The target is a DUF6907 domain-containing protein from Streptomyces, and the sequence used may represent just one domain of it. The site spreads over loops, strands and a short helical stretch, mixing acidic side chains with exposed aromatic ones.

Target sequence: MSTPRTITIPTADHGDVQVTEPDWCTADHTGEAYREDIEHTGAETHLVVFTACHGPVRTLPIGFLWRPFSPTNNQIMATLLMADDWHELDPAALTRAADSLTGHATTLRVYARQLNELQAHGGENQ

The binder is a nanobody whose recognition loops are CDR1, CDR2 and CDR3, numbered sequentially along the chain and not by an antibody scheme.

Starting binder: QVQLVESGGGLVQPGGSLRLSCAASGFSFSKSNLYWVRQAPGKGPEWLSHMHYDGSIIKYTDSVKGRFTISRDNAKNTLYLQMNSLKPDDTAVYYCVARPQGRYRPYYWGQGTQVTVSS

A model of the two together, with the target as the first chain:
């Protein structure tokens, strides 16, 4: 595994701060106003849904976020974009979100079966 | 669109007081860290004060501590700076700055309001 990278970030309240950058961080760290605002952000992963008319649709981006010096939450979190807002999820909340998405996938399959039946009868009834 | 609009600046005598306001729109104000920054002629920006989105942390730079008070009204989407015991050295353009919670959010800046302290 690669050696952890240390970077220097200038701040208004603590001068130059040395920070160990996690290997998943893709942020460029162009200077923070305050030490507590220093954050690491990972690359995003998207759900891709293939459609006949529009090709792949990318949605539900998720990635890691960490504010190592935050006084309110200094844990690594996942952030997920839902309903036009970013939600910070810990592992338990992320697992619950995954369970909900799995349930909805089951619902989609139920609709697909029902749609097959409706299409088989739609042009021939009566 | 994000907007931050400062008001309340002006000319004041040394020892006087001013209250700056910053009206915000186009982003989640109540979930944003908020800041006041000033820039005097020929100088770099000076970050005066900040307030965490939940109000739990309020900090001031030494040059204004005890004289300036930051506050927010989430119902009106408005940030305030009460400035007391003003000195000529406080002459600057004062900027309202916000950083919303979330990912990849830059600092959003207002246009600034001029404060001039002169006898």
């Amino acid at each position: 595994m690669s050696t952890p990278r240390t970077i220097t970030i200038p701040t208004a309240d603590h001068g130059d701060v040395q920070v160990t950058e996690p290997d998943w961080c893709t942020a460029d760290h162009t200077g923070e106003a305050y030490r507590e605002d220093i954050e690491h952000t990972g690359a995003e992963t998207h759900l891709v849904v293939f459609t006949a008319c529009h090709g792949p649709v990318r949605t539900l981006p998720i990635g890691f976020l960490w504010r190592p010096f935050s006084p309110t939450n200094n844990q690594i979190m996942a952030t997920l974009l839902m309903a036009d807002d970013w939600h910070e999820l810990d592992p338990a909340a992320l697992t619950r979100a995954a369970d909900s998405l799995t349930g909805h996938a089951t619902t989609l399959r139920v609709y697909a079966r029902q749609l097959n039946e409706l299409q088989a009868h739609g042009g021939e009834n009566q | 669109q994000v907007q931050l609009v400062e008001s309340g600046g002006g000319l004041v005598q040394p020892g006087g007081s001013l209250r700056l306001s910053c009206a915000a729109s186009g982003f989640s104000f109540s979930k944003s860290n908020l800041y006041w920054v000033r820039q005097a002629p020929g100088k770099g920006p000076e970050w005066l004060s900040h307030m965490h989105y939940d109000g739990s942390i309020i900090k001031y730079t030494d040059s204004v501590k005890g004289r300036f008070t930051i506050s927010r009204d989430n119902a009106k989407n408005t940030l305030y700076l009460q400035m007391n015991s003003l000195k000529p050295d406080d002459t600057a353009v004062y900027y309202c700055v916000a950083r919303p919670q979330g990912r990849y959010r830059p600092y959003y800046w207002g246009q600034g309001t001029q404060v001039t302290v002169s006898s």

All structures and binding outcomes here are computer predictions, and none has been measured. Each round makes swaps in the binder's parent sequence, the best design up to that point.

## Round 1: Positions 57 and 102

Ile57→Val + Gly102→Gln alters a CDR2 side chain resting on target Pro71 and a CDR3 glycine whose backbone hydrogen-bonds to target Arg67. Upon these swaps, the complex is predicted to form less readily, and the parent sequence stays. The variant has no reliable pose, so neither swap can be singled out.

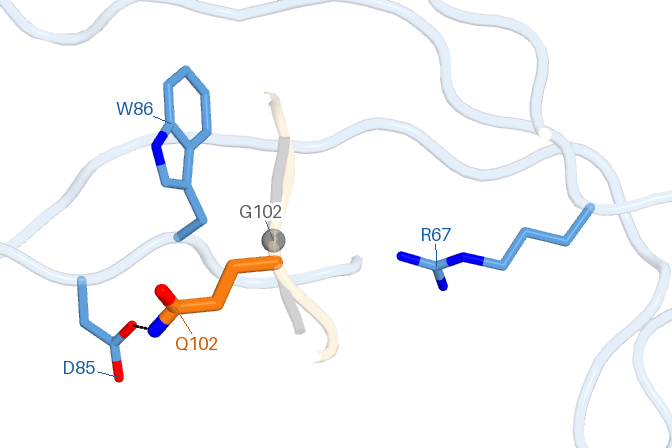
Gly102→Gln near target Arg67, Asp85 and Trp86, with the old side chain gray, the new one orange and target residues blue. Each close-up shows one of several predicted models, with close polar atoms joined by dashes; a bond that most other predictions lack is treated as absent in the text.

## Round 2: Positions 57 and 107

Ile57→Leu + Tyr107→Trp pairs the Pro71 contact with a CDR3 tyrosine that lies against target Ala33 and hydrogen-bonds to its backbone and to target Asp37. With these swaps, predicted affinity falls, and both are dropped. The placement is uncertain, though tryptophan's greater bulk and missing hydroxyl may suit this polar spot poorly.

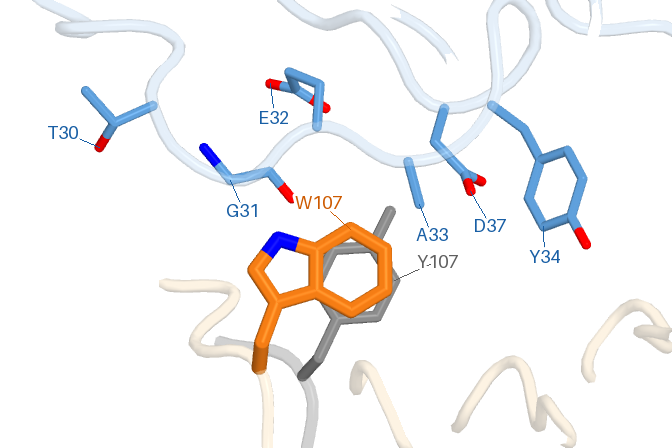
Tyr107→Trp beside target Ala33, Tyr34 and Asp37.

## Round 3: Positions 104 and 107

Tyr104→Asn + Tyr107→Ile removes two CDR3 rings, one leaning on target Glu44 and the other bonded to target Ala33 and Asp37. Predicted binding holds at about the same level, and the parent sequence is retained. Without a dependable pose, it is unclear whether both swaps are harmless or one offsets the other.

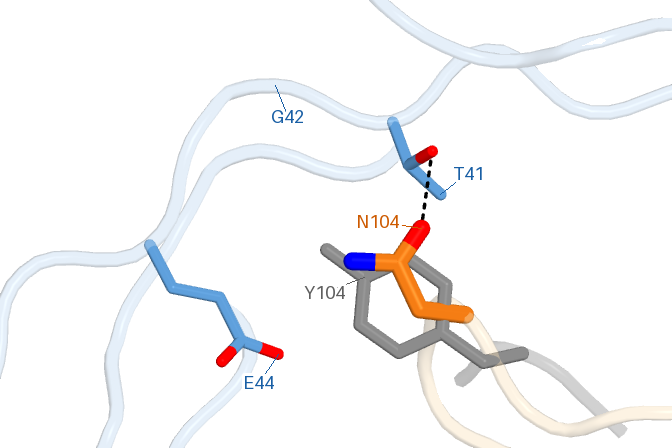
Tyr104→Asn near target Thr41, Gly42 and Glu44.

## Round 4: Positions 50 and 52

His50→Met + His52→Tyr replaces two CDR2 histidines. The first contacts target Tyr34 and hydrogen-bonds to target Glu36, while the second touches target Thr72. This binder is predicted to outperform the parent sequence by a wide margin and takes its place.

Met50 lies against Tyr34 and Glu36. Tyr52 contacts Glu36 and target Pro71 and hydrogen-bonds to target Ser70. Nearby, binder Asp54 gains a hydrogen bond to Thr72, and binder Ser56 and Ile57 gain packing. A flexible nonpolar chain and a longer, hydroxyl-tipped ring probably seat the whole loop more closely, though their shares cannot be separated.

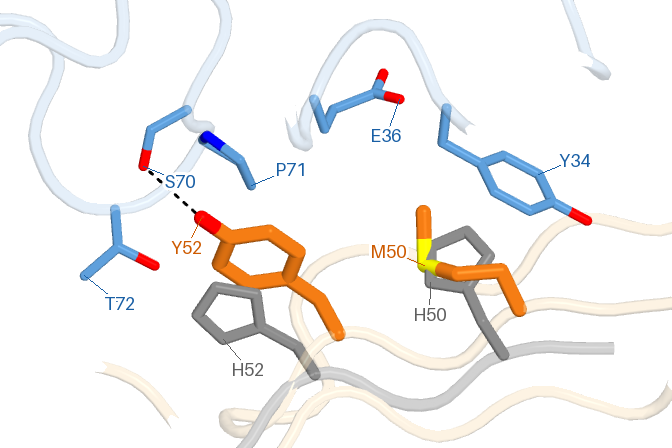
His50→Met + His52→Tyr among target Tyr34, Glu36, Ser70, Pro71 and Thr72.

## Round 5: Positions 57, 101 and 104

In Ile57→Leu + Gln101→Leu + Tyr104→Asn, the isoleucine sits on target Glu36 and Pro71, and the glutamine grazes target Arg67. The tyrosine now contacts target Thr41 and Trp86 and hydrogen-bonds to target Glu44. Upon these swaps, the modelled complex forms more readily, and all three enter the parent sequence.

Both leucines repeat their predecessors' contacts. Asn104 touches and hydrogen-bonds to Thr41, and its backbone bonds to target Glu39. Binder Tyr52 and Tyr53 add contacts, while binder Asn33 loses its bond to target Asp37. A compact polar residue may suit the Thr41 loop, but no swap is isolated.

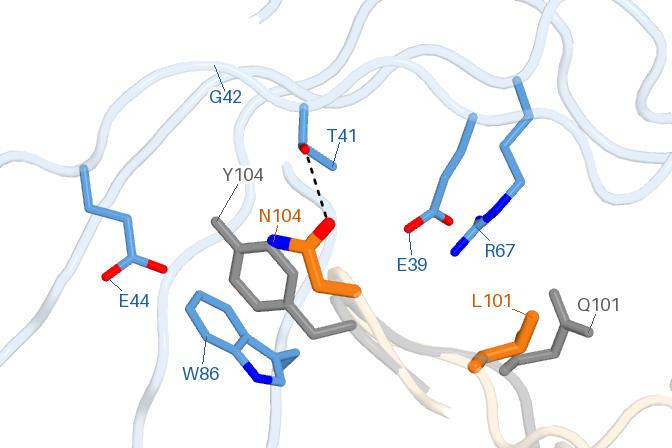
Gln101→Leu + Tyr104→Asn with target Glu39, Thr41, Glu44, Arg67 and Trp86.

## Round 6: Positions 53 and 107

Tyr53→Glu + Tyr107→Phe changes a CDR2 ring resting on target Thr72 and strips the hydroxyl from the tyrosine bonded to target Ala33 and Asp37. With this pair, computed affinity falls sharply, and the parent sequence stands. No trustworthy pose emerges. The lost hydroxyl and the extra negative charge near an acidic target are both plausible causes.

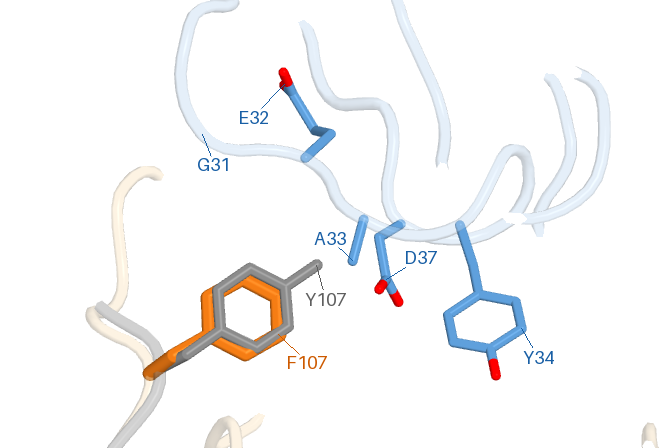
Tyr107→Phe, laid onto the earlier design's pose, beside target Ala33 and Asp37.

## Round 7: Positions 50, 59 and 103

Met50→Tyr + Lys59→Gln + Arg103→Phe replaces the methionine on target Tyr34 and two cations. In CDR2, Lys59 forms salt bridges with target Asp13 and Glu36, although it lies near target Arg35. In CDR3, Arg103 pairs with target Glu44 and hydrogen-bonds to target Thr79 and the backbones of Gly42 and Phe64. Predicted binding worsens, and the swaps are discarded.

Tyr50 adds a hydrogen bond to target Asp37, but Gln59 only brushes its neighbours and Phe103 offers packing alone. The lost charge pairs and hydrogen bonds likely outweigh the gain.

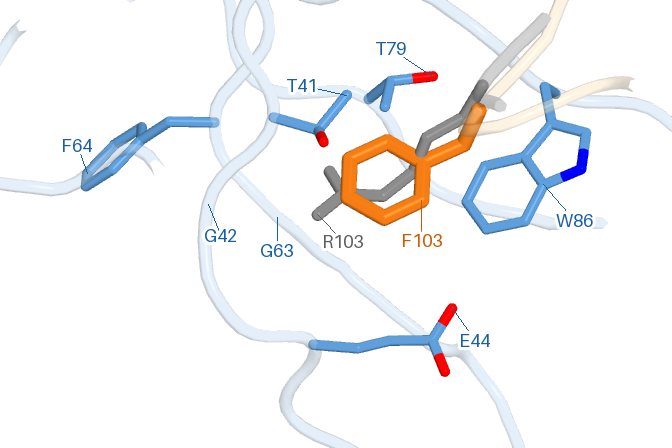
Arg103→Phe among target Gly42, Glu44, Phe64, Thr79 and Trp86.

## Round 8: Positions 57 and 107

Leu57→Tyr + Tyr107→Arg enlarges the side chain on target Glu36 and Pro71 and puts a charge where the ring meets target Ala33 and Asp37. This binder is expected to fall far short of the parent sequence and is set aside.

Tyr57 keeps the packing and hydrogen-bonds to Glu36, while Arg107 trades the old contacts for a salt bridge with target Glu32. New backbone bonds appear elsewhere, but binder Tyr52 and Tyr53 lose packing. The added polar links apparently cannot replace the earlier fit.

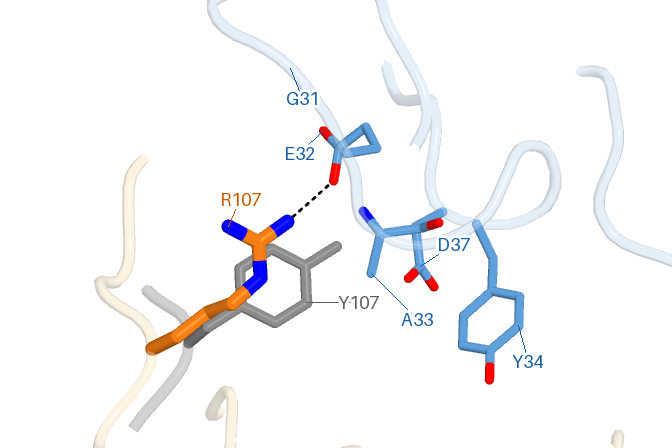
Tyr107→Arg near target Glu32, Ala33 and Asp37.

## Round 9: Positions 99 and 103

Arg99→His + Arg103→Val removes two CDR3 arginines. The first pairs with target Glu39 and bonds to the backbone of target Asp37, and the second holds the polar network around target Glu44. Upon these swaps, the complex is predicted to form much less readily, so the parent sequence remains.

His99 scarcely reaches Glu39, and Val103 keeps only some packing. Binder Gly102 and Asn104 lose backbone bonds, although CDR1 gains contacts with target Asp85. Shorter, largely uncharged side chains probably leave CDR3 poorly tethered.

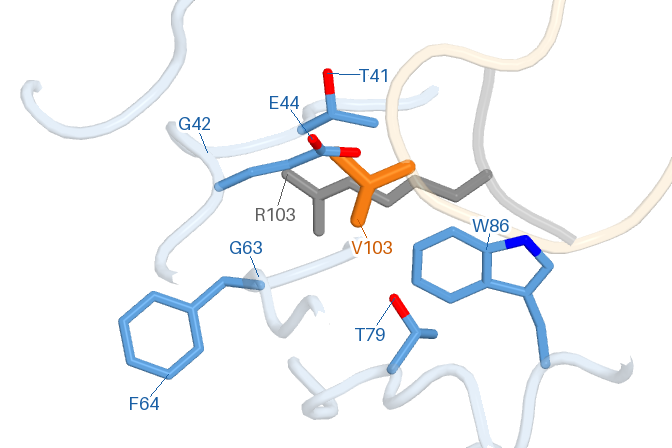
Arg103→Val with target Glu44, Gly63, Thr79 and Trp86.

## Round 10: Positions 100 and 102

Pro100→Gln + Gly102→Tyr replaces a CDR3 proline with no stable target contact and the glycine whose backbone bonds to target Arg67. With these swaps, predicted affinity rises, and the variant becomes the parent sequence.

Both new residues lie against target Trp86, and Tyr102 hydrogen-bonds to target Glu44. In CDR1, binder Ser28 and Lys31 also engage Trp86, and Lys31 pairs with target Asp85. Burying more of the tryptophan plausibly outweighs the contacts lost between binder Tyr52 and target Glu36, and between binder Arg99 and target Glu39.

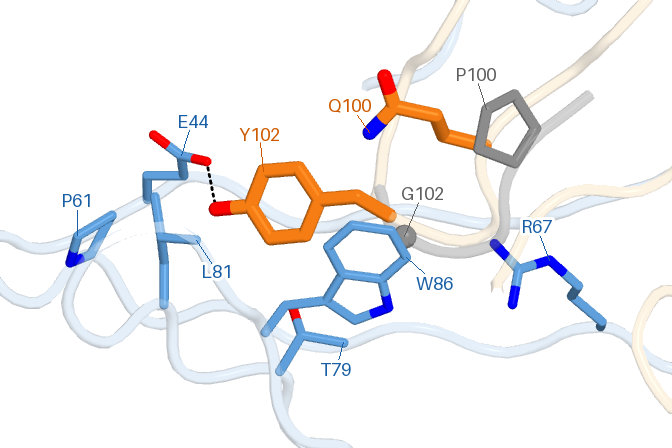
Pro100→Gln + Gly102→Tyr around target Glu44, Arg67 and Trp86.

## Round 11: Positions 54 and 99

Asp54→Ala + Arg99→Lys changes a CDR2 aspartate that touches and hydrogen-bonds to target Thr72, and the arginine now paired with target Glu32. Modelled binding worsens greatly, and neither swap is kept.

Ala54 makes no lasting contact, and binder Ser56 also loses its bond to Thr72. Lys99 rests on target Asp37 without a salt bridge. Keeping the charge may not reproduce arginine's reach and geometry, but the Thr72 losses could equally explain the result.

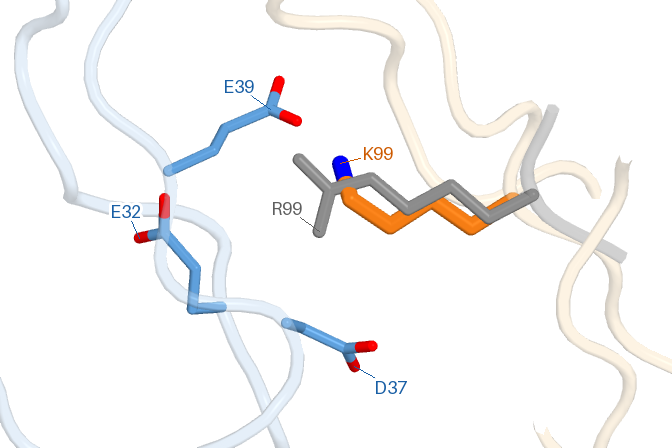
Arg99→Lys near target Glu32, Asp37 and Glu39.

## Round 12: Positions 99 and 102

Arg99→Ile + Tyr102→Phe removes the charge facing target Glu32 and the hydroxyl bonded to target Glu44. This binder is predicted to underperform the parent sequence badly and goes no further.

Ile99 has no persistent partner. Phe102 stays on target Trp86 and reaches target Glu88, but the Glu44 bond is gone, and binder Ser28 and Lys31 let go of Trp86. Nonpolar contact seems a poor substitute for the two polar links.

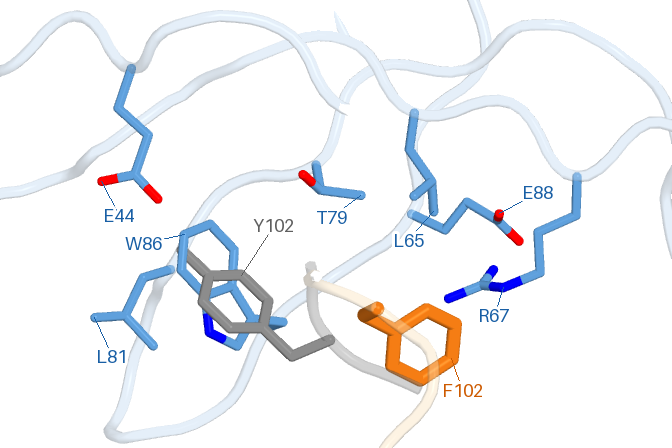
Tyr102→Phe beside target Glu44, Trp86 and Glu88.

## Round 13: Positions 104 and 105

Asn104→Arg + Arg105→Asn exchanges two CDR3 neighbours. The asparagine bonds to target Glu39 and Thr41, whereas the arginine only skims Glu39. Upon the exchange, the computed complex forms far less readily, and the parent sequence is unchanged.

Arg104 touches Thr41 but makes neither hydrogen bond, Asn105 finds no regular partner, and CDR1 loses its hold on target Trp86. With net charge unaltered, side-chain placement is the likely cause.

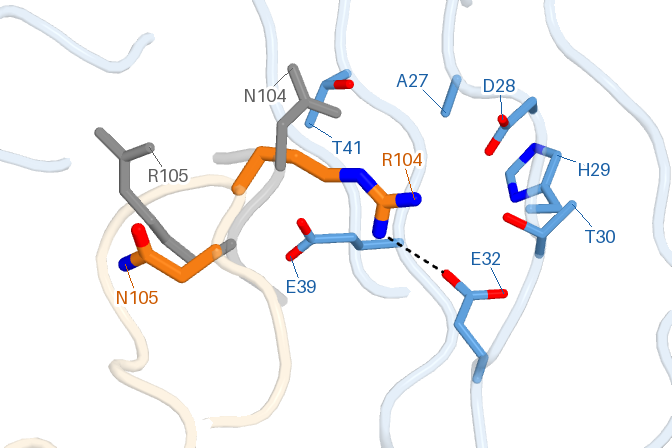
Asn104→Arg + Arg105→Asn near target Glu32, Glu39 and Thr41.

## Round 14: Positions 35 and 102

Tyr35→His + Tyr102→Glu replaces a CDR1 tyrosine that contacts target Tyr34 and bonds to target Asp37, along with the ring linking target Trp86 and Glu44. With these swaps, expected affinity drops steeply, and both are rejected. The pose is unresolved, but Glu102 could repel Glu44, and the shorter histidine might miss Asp37.

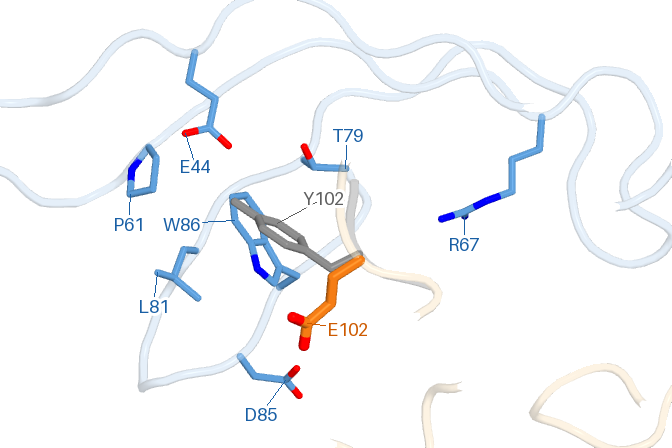
Tyr102→Glu near target Glu44, Asp85 and Trp86.

## Round 15: Positions 53 and 101

Tyr53→Leu + Leu101→Met changes the ring on target Thr72 and a leucine that now rests on target Arg67 and bonds to it through the backbone. Predicted binding holds roughly level, and the parent sequence is kept.

Leu53 drifts out of contact, Met101 preserves both Arg67 interactions, and binder Arg99 regains its salt bridge with target Glu39. The ring at 53 appears dispensable, and the backbone bond at 101 tolerates either side chain.

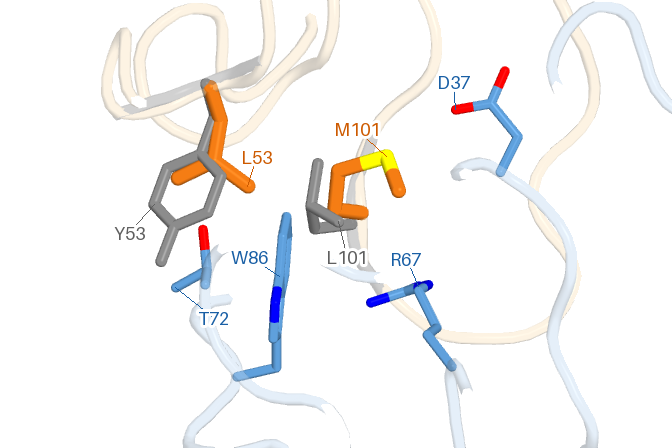
Tyr53→Leu + Leu101→Met with target Arg67 and Thr72.

## Round 16: Positions 104 and 107

Asn104→Tyr + Tyr107→Asn exchanges the asparagine bonded to target Glu39 and Thr41 with the tyrosine now bonded to target Glu32, Ala33 and Asp37. This binder is predicted to trail the parent sequence by a long way and is not adopted.

Tyr104 makes no consistent contact, Asn107 bonds only to the backbone of target Gly31, and CDR1 again releases target Trp86. Each spot seems to need its own side-chain size.

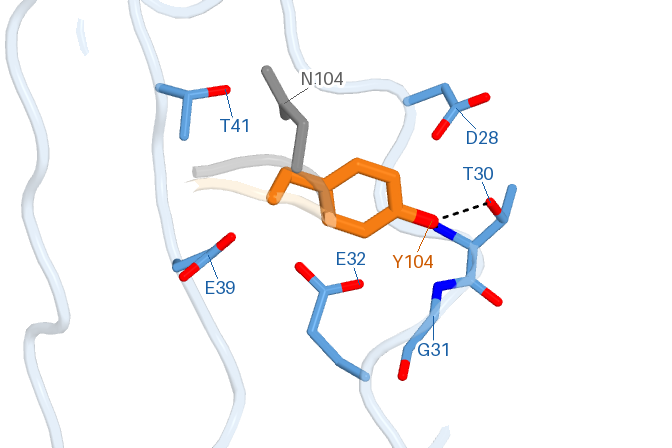
Asn104→Tyr near target Glu39 and Thr41.

## What the target asks of a binder

The best design comes from round 10 and carries His50→Met + His52→Tyr + Ile57→Leu + Pro100→Gln + Gln101→Leu + Gly102→Tyr + Tyr104→Asn. It is predicted to bind far better than the starting binder, with a confidently modelled interface.

Final binder: QVQLVESGGGLVQPGGSLRLSCAASGFSFSKSNLYWVRQAPGKGPEWLSMMYYDGSLIKYTDSVKGRFTISRDNAKNTLYLQMNSLKPDDTAVYYCVARQLYRNRPYYWGQGTQVTVSS

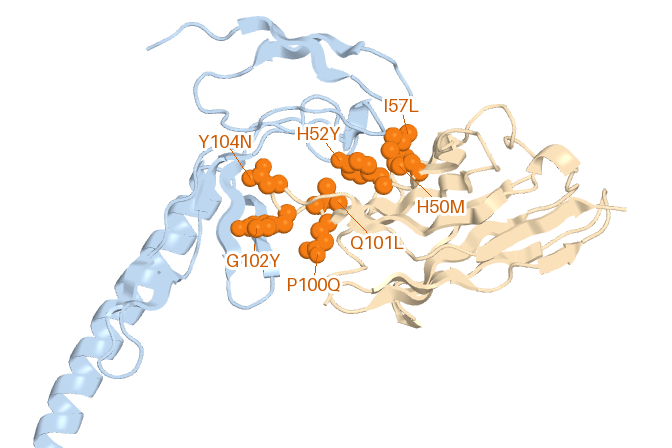
The whole final complex, with the target pale blue, the binder pale orange and side chains that differ from the start as orange spheres.

Because swaps always come in groups, preferences at single positions are inferences. In CDR2, the predictions favor flexible nonpolar Met50 on target Tyr34, a tyrosine at 52 and an aliphatic residue at 57 around target Pro71, and hydrogen-bonding Asp54 at target Thr72. Binder Lys59 complements target Asp13 and Glu36, while binder Tyr35 and Trp47 add aromatic contact with Tyr34.

In CDR3, they favor arginines at 99 and 103, facing target Glu32 and Glu44. Binder Gln100 and Tyr102 cover target Trp86 with help from CDR1, and the small, polar Asn104 fits target Thr41. Tyrosine at 107 both packs and hydrogen-bonds around target Ala33 and Asp37, and its replacement is tolerated only in the uncertain model of round 3. Positions 53 and 101 allow some nonpolar variation.

The predictions argue against replacing the two arginines, removing the hydroxyls at 102 and 107, enlarging residue 104, or adding glutamate at 53 or 102 near this acidic surface.